The starting design was an 86-residue minibinder set against the catalytic subunit of bacterial molybdopterin synthase, which it met mainly through its third helix, two strands and the adjoining loops. All structures and binding changes described here were predicted computationally, not observed in experiments.

Target sequence: MKLTVRVQEADFNLQNEYDALLKDAENTGAVAAFVGRVRDRDTDTPLFHLFLEHYPEVTEHEIERIAHEAETRWPLTACTVIHRVGLLEADDQIVLVLTASEHRKAAFSAAEFLMDYLKTQAPFWKQERFSDGREHWVEAKQSDAEAADKWR

Starting binder sequence: MTALEILEEFKKAVDNGDMDRADDLAEELIEAIKNEIKDKEIKYDFLGEILYMVGGRGKNGKLKIAPVFLKKEHLKRLVEKLKALQ

Predicted starting complex, target first:
Amino acid sequence: MKLTVRVQEADFNLQNEYDALLKDAENTGAVAAFVGRVRDRDTDTPLFHLFLEHYPEVTEHEIERIAHEAETRWPLTACTVIHRVGLLEADDQIVLVLTASEHRKAAFSAAEFLMDYLKTQAPFWKQERFSDGREHWVEAKQSDAEAADKWR
Amino acid sequence: MTALEILEEFKKAVDNGDMDRADDLAEELIEAIKNEIKDKEIKYDFLGEILYMVGGRGKNGKLKIAPVFLKKEHLKRLVEKLKALQ
């Protein structure tokens, strides 16, 4: 399949990536798209910004491995995974997952699989910084581990 | 220390509940893998498995092991894989 994996500080444009995904595409009947965004926390202390870190080269390698695993499970014609790192603010885009297949169920299932595995298997770390000056490195969540476990 | 020796010490620290030592050994293990394994694909596979257990950074900025991803069978398999390269 056509595979694009990028880890970058710069933002991405959904329409541009959608058009690039389908360039010279044949037999694509469905595209699923997921965009993750920075949420302002549902608390009395608003999020000032989010700092995202990855482990260069290793993180990209893991995303590629996960994408190839998805290809073994579903008949994908193309896949794009773009993940941002660095300093992000509330409402910024974080991650884009595009999956293309002949059939809608494959496109949707692969997109969900990729997101569930990205949250647990790709090395990314988040530091939340709040308007009151508090900072904290976000710990891994049991719910993310459980979401990935359903594909095992 | 070799990567295998560090990994065995890491497993002992985890088994004993000494997570401060486990955190330090994880950083040492990463550096040892980078130095000892020349095949890029094999190196990144090992680094990915080690980093899977890392939940982020502690207050001191050092890598911190996430207990939720720390599984005994994963460590056993990782030891076996590293032995097979020796």

On the binder's third helix, E41, Y44 and D45 gathered around target H61, with Y44 also hydrogen-bonding to target E57. Binder L47 and L51 covered target V58, and L51 reached on to target Y55, P123 and W125. Binder Y52 lay against target T120 and Q121, while binder K34 and the backbone of V54 hydrogen-bonded to target Y55 and W125, respectively. From the strands, binder R57 formed a salt bridge with target E53, and binder K64 with target E139. Binder V68 and F69 sat in a loop beside target A140. This design was the first baseline.

The first candidate changed E to D at position 41 and K to Y at position 71, and it scored about level with the baseline. The shorter acid still rested on target H61 and now hydrogen-bonded to it, but the pose shifted and binder D45 lost its own bond to that histidine. The tyrosine removed a positive charge near target R152 without finding a steady partner. Gains and losses may have cancelled, and neither mutation was kept.

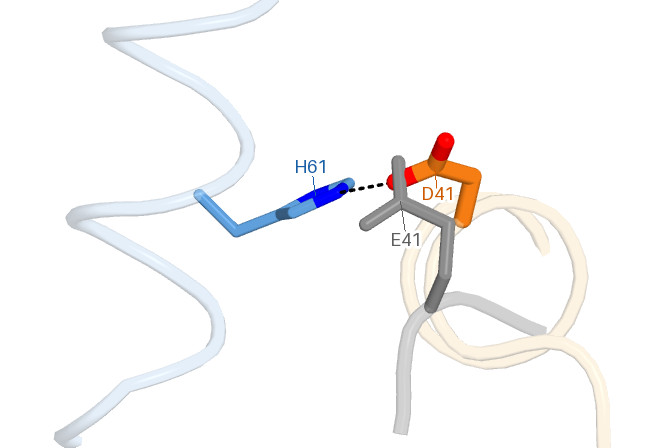
E to D at position 41 beside target H61, with the old side chain in gray, the new one in orange and target residues in blue. In every panel, a dashed line is a polar contact in that particular model; the discussion ignores those that don't recur across predictions.

Changing D to K at position 45 and G to M at position 58 was computed to be strongly unfavorable. Binder D45 had hydrogen-bonded to target H61 close to target E62, and G58, in the binder's first strand, had only grazed target W137. The candidate could not be placed reliably on the target, so there were no new contacts to interpret. Methionine may have been too bulky for the glycine site, but its effect was not isolated.

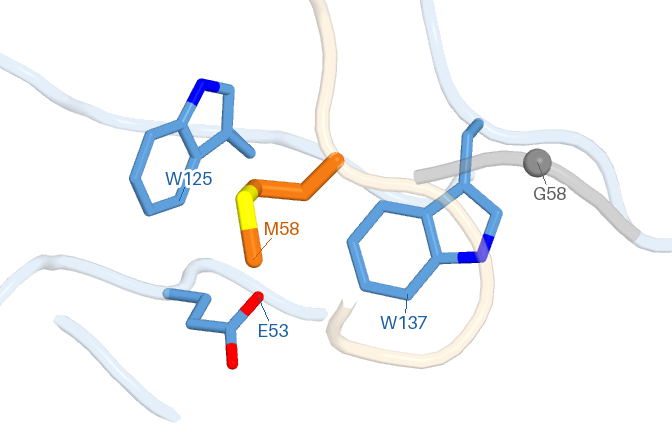
G to M at position 58, laid onto the baseline pose, with target E53, W125 and W137.

With E to K at position 41 and L to M at position 51, the design was predicted to bind worse. The lysine kept only faint contact with target H61. The methionine still met target Y55, P123 and W125 but no longer target V58, suggesting that branched leucine filled this hydrophobic patch better. Either loss could have mattered, and the baseline stayed.

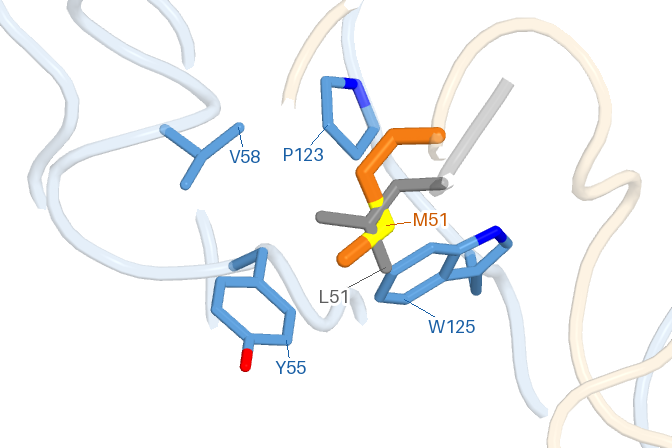
L to M at position 51 among target Y55, V58, P123 and W125.

A candidate with Y to H at position 44 and R to I at position 57 scored below the baseline. Histidine stayed against target E57, V58 and H61 but lacked tyrosine's hydrogen bond to E57. Isoleucine touched target W125 and W137 but could not replace arginine's salt bridge to target E53. A new backbone hydrogen bond between binder G55 and target A140 apparently did not make up for these polar losses.

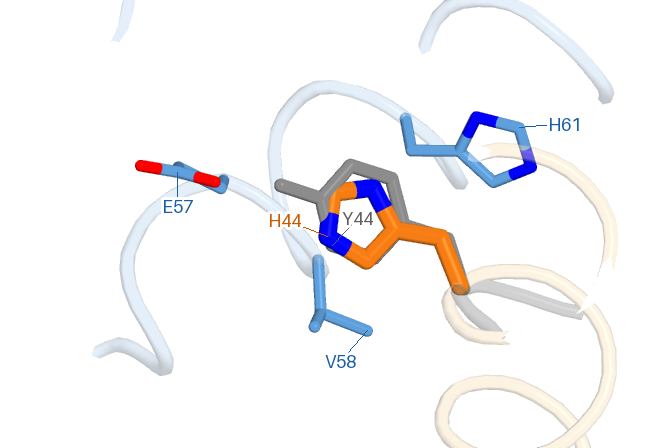
Y to H at position 44 with target E57, V58 and H61.

Mutating Y to L at position 44 and G to Y at position 55 left predicted binding about unchanged. Leucine retained contact with target E57, V58 and H61 without the hydrogen bond, while binder K40 picked up a salt bridge to target E57. The new loop tyrosine bonded to the backbone of target K119 and leaned on target A140, but neighboring binder V54 lost its hold on target W125. The trade looked even and was not carried forward.

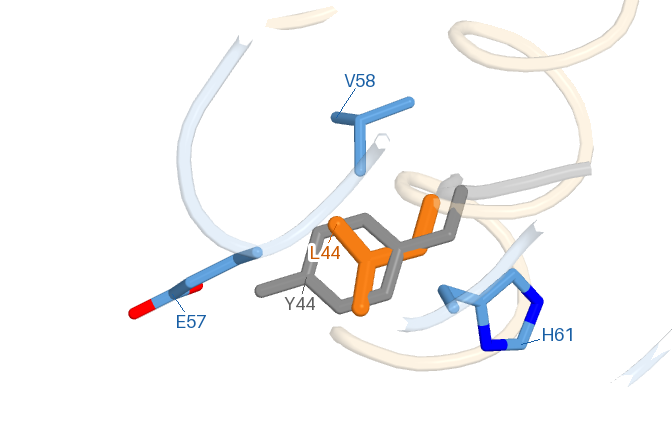
Y to L at position 44 with target E57, V58 and H61.

The next candidate, D to S at position 45 and G to D at position 56, was predicted to bind far better. Serine gave up the hydrogen bond to target H61 but removed a negative charge beside target E62, and binder E41 took over bonding to the histidine. At position 56, where glycine had only brushed target W125, aspartate lay against target E139 and hydrogen-bonded to the backbone of target A140, despite the two acids being close. Binder R57 and L63 also settled onto target W125 as binder V54 drew back. Both charge relief and the new bond could have contributed, and the pair became the baseline.

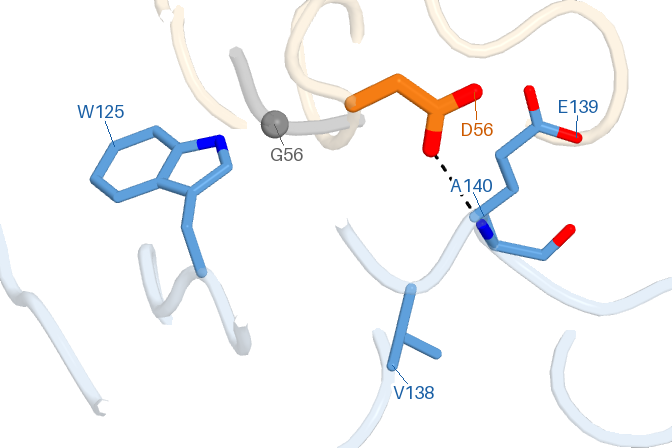
G to D at position 56 with target W125, V138, E139 and A140.

On that background, V to A at position 54 and G to K at position 55 scored above the baseline. Both loop residues had been making only glancing contact around target W125. Alanine restored the backbone hydrogen bond to that tryptophan, while lysine lay along target T120 and bonded to the backbone of target A122. Lysine's long nonpolar stem and hydrogen-donating tip plausibly suited that double role, though the mutations were not tested apart. Binder K64 lost its salt bridge to target E139. Both mutations joined the baseline.

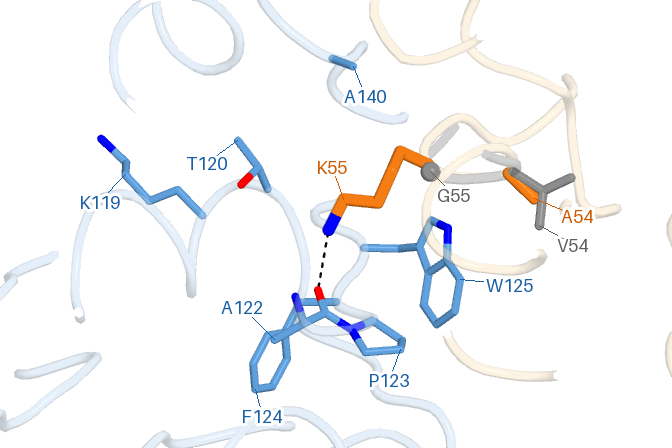
G to K at position 55 and V to A at position 54 with target K119, T120, A122, P123, F124, W125 and A140.

Replacing V with Y at position 68 and V with I at position 79 was computed to be roughly neutral. The tyrosine kept contact with target Q142 and exchanged target A140 for A145, so the larger ring seemed to move the contact without improving it. Position 79, in the binder's fourth helix, had no steady target contact with either side chain. The baseline was unchanged.

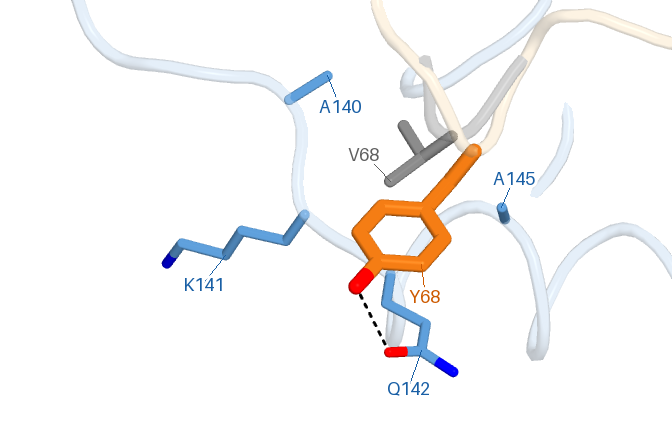
V to Y at position 68 with target A140, K141, Q142 and A145.

D to N at position 56 with F to M at position 69 scored about the same as the baseline. Asparagine preserved the contact with target E139 and the bond to the target A140 backbone while removing the like-charge pairing. Methionine kept target T120 and A140 but lost phenylalanine's reach to A145. Hydrogen bonding may matter more than charge at position 56, although opposing effects could have cancelled. Neither mutation was retained.

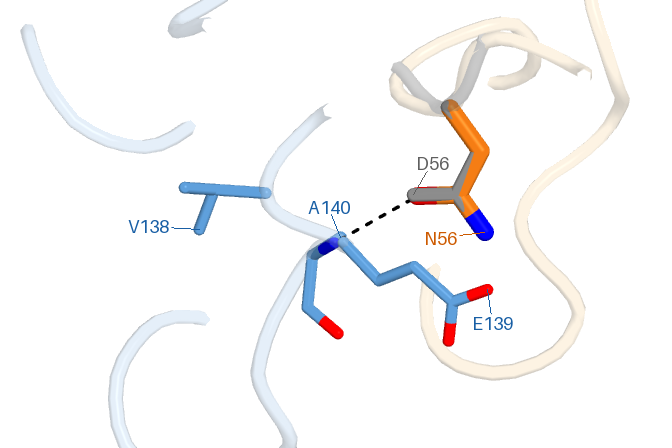
D to N at position 56 with target V138, E139 and A140.

The candidate carrying R to M at position 57 and K to Y at position 71 was predicted to bind worse. Methionine maintained contact with target W125 and W137 but lost the salt bridge to target E53. Binder K71 had by now formed a salt bridge with target D149, which tyrosine also removed. The same tyrosine had appeared in a neutral candidate earlier, when there was no such bridge to lose. Either missing charge pair could explain the decline.

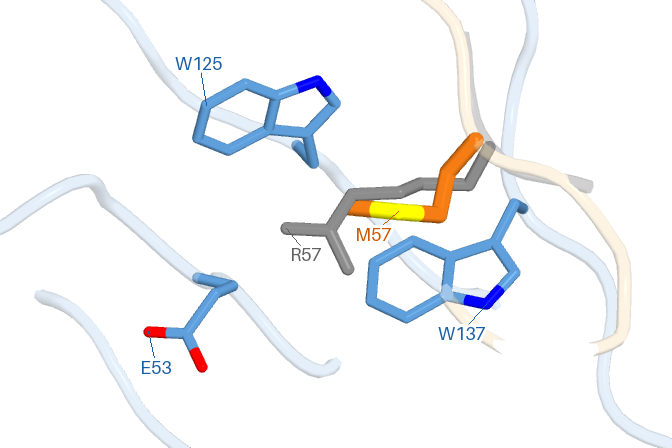
R to M at position 57 with target E53, W125 and W137.

Y to R at position 44, together with G to F at position 61, scored far below the baseline. The tyrosine had spanned target E57, V58 and H61, while the glycine, in the binder's second strand, had just skimmed target W137. No dependable bound arrangement emerged, leaving the cause unresolved. Loss of the tyrosine's fit and crowding at the glycine site were both possible.

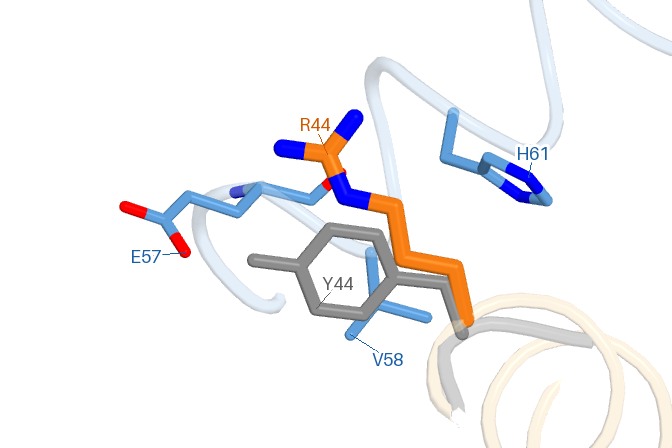
Y to R at position 44, laid onto the baseline pose, with target E57, V58 and H61.

The combination of Y to G at position 44 and V to L at position 68 was computed to be unfavorable. Glycine lost the hydrogen bond to target E57 and left only slight contact with the target helix there. It may also have loosened the binder's own helix. Leucine kept target Q142 and traded target A140 for K141. The missing side chain at position 44 seemed the likelier cause, though it was not isolated.

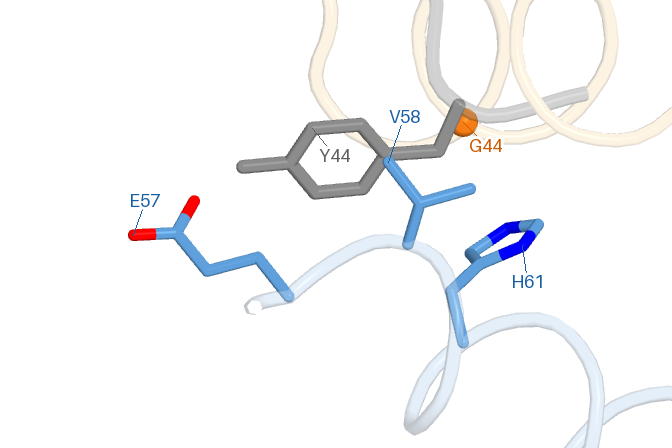
Y to G at position 44 with target E57, V58 and H61.

After Y to Q at position 52 and G to L at position 61, the design was predicted to bind far worse. Binder Y52 had offered a broad ring to target T120 and Q121, and binder G61 had sat at the edge of target W137. The candidate's placement was too uncertain to give contacts. Both candidates enlarging position 61 behaved this way, suggesting a need for glycine's size or flexibility, but each had also replaced an interface tyrosine.

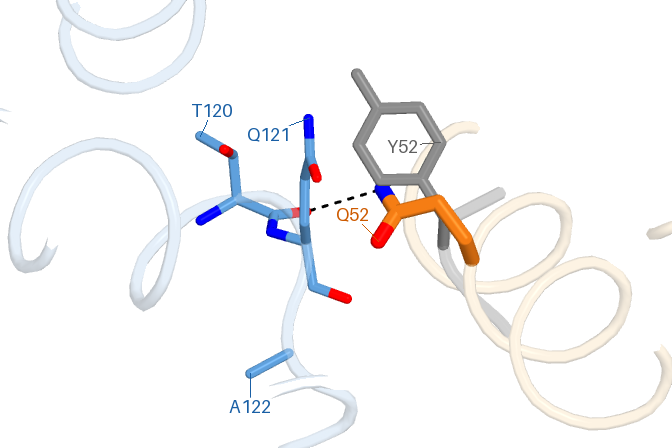
Y to Q at position 52 with target T120, Q121 and A122.

Changing L to V at position 47 and D to P at position 56 was computed to be strongly unfavorable. Valine still touched target V58 and added target Y55, although binder L51 lost contact with V58. Proline lay along target V138, E139 and A140 without the hydrogen bond to A140, and binder K55 lost its bond to target A122. With a rigid ring and neither a backbone NH nor a polar side chain, proline plausibly disrupted the bonding of this whole segment.

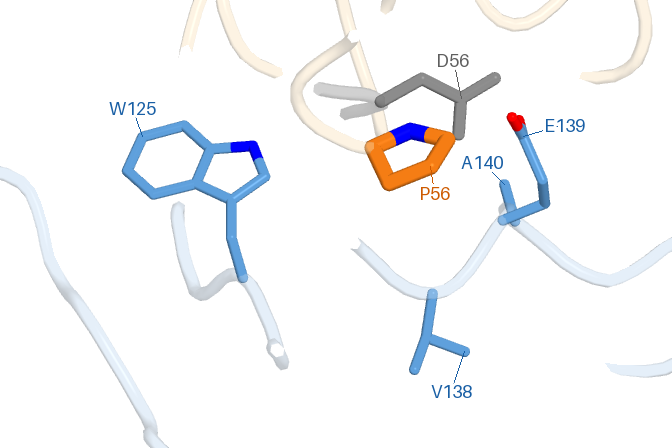
D to P at position 56 with target W125, V138, E139 and A140.

A candidate with L to F at position 63 and A to L at position 66 scored far below the baseline. Phenylalanine kept target W125 and added target Y55, while leucine made fuller contact with target A140 than alanine had. Elsewhere, binder V68 lost target Q142, and binder K71 came near the like charge of target R152. The extra bulk may have displaced this loop, but the contacts did not clearly explain so large a drop.

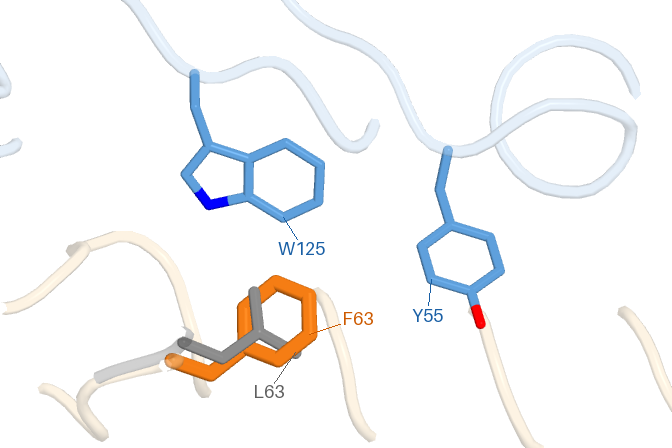
L to F at position 63 with target Y55 and W125.

With R to F at position 57 and K to H at position 71, the design was predicted to bind far worse. Phenylalanine lay against target W125 and W137 but offered no charge to target E53, and histidine did not keep the salt bridge to target D149. Binder K55 also slipped off target T120. As with isoleucine and methionine at position 57, tryptophan contact alone appeared insufficient, though each had come with a second mutation.

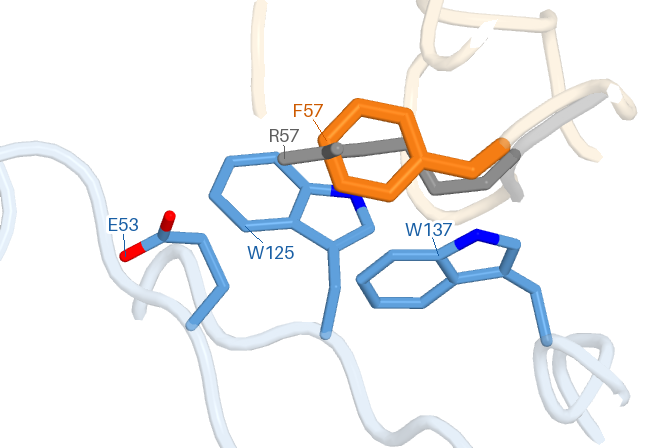
R to F at position 57 with target E53, W125 and W137.

The best design overall carried D to S at position 45, V to A at position 54, G to K at position 55 and G to D at position 56. It was predicted to bind far better than the start, with a confidently modelled interface.

Final binder sequence: MTALEILEEFKKAVDNGDMDRADDLAEELIEAIKNEIKDKEIKYSFLGEILYMAKDRGKNGKLKIAPVFLKKEHLKRLVEKLKALQ

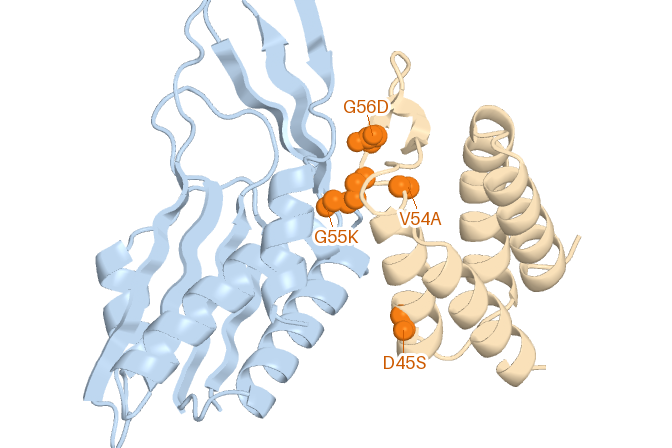
The whole final complex, with the target in pale blue, the binder in pale orange and the side chains that differ from the start as orange spheres.

Against this target, the predictions favored a binder helix with a substantial side chain such as tyrosine at position 44, leucines at 47 and 51 over the hydrophobic patch around target V58, and Y52 beside target T120. The gains came with a small neutral residue at binder position 45, near target E62, and with a segment that hydrogen-bonded to the target: alanine at 54, lysine at 55 and aspartate at 56, where asparagine also seemed acceptable.

The predictions also favored keeping the charges of binder R57 and K71 opposite target E53 and D149, with the arginine lying across target W125 and W137. Because mutations came in pairs, the warnings are tentative, but the binder changes to avoid were uncharged residues at 57, proline at 56, glycine or arginine at 44, large side chains in place of the glycines at 58 and 61, and added bulk at 63 and 66.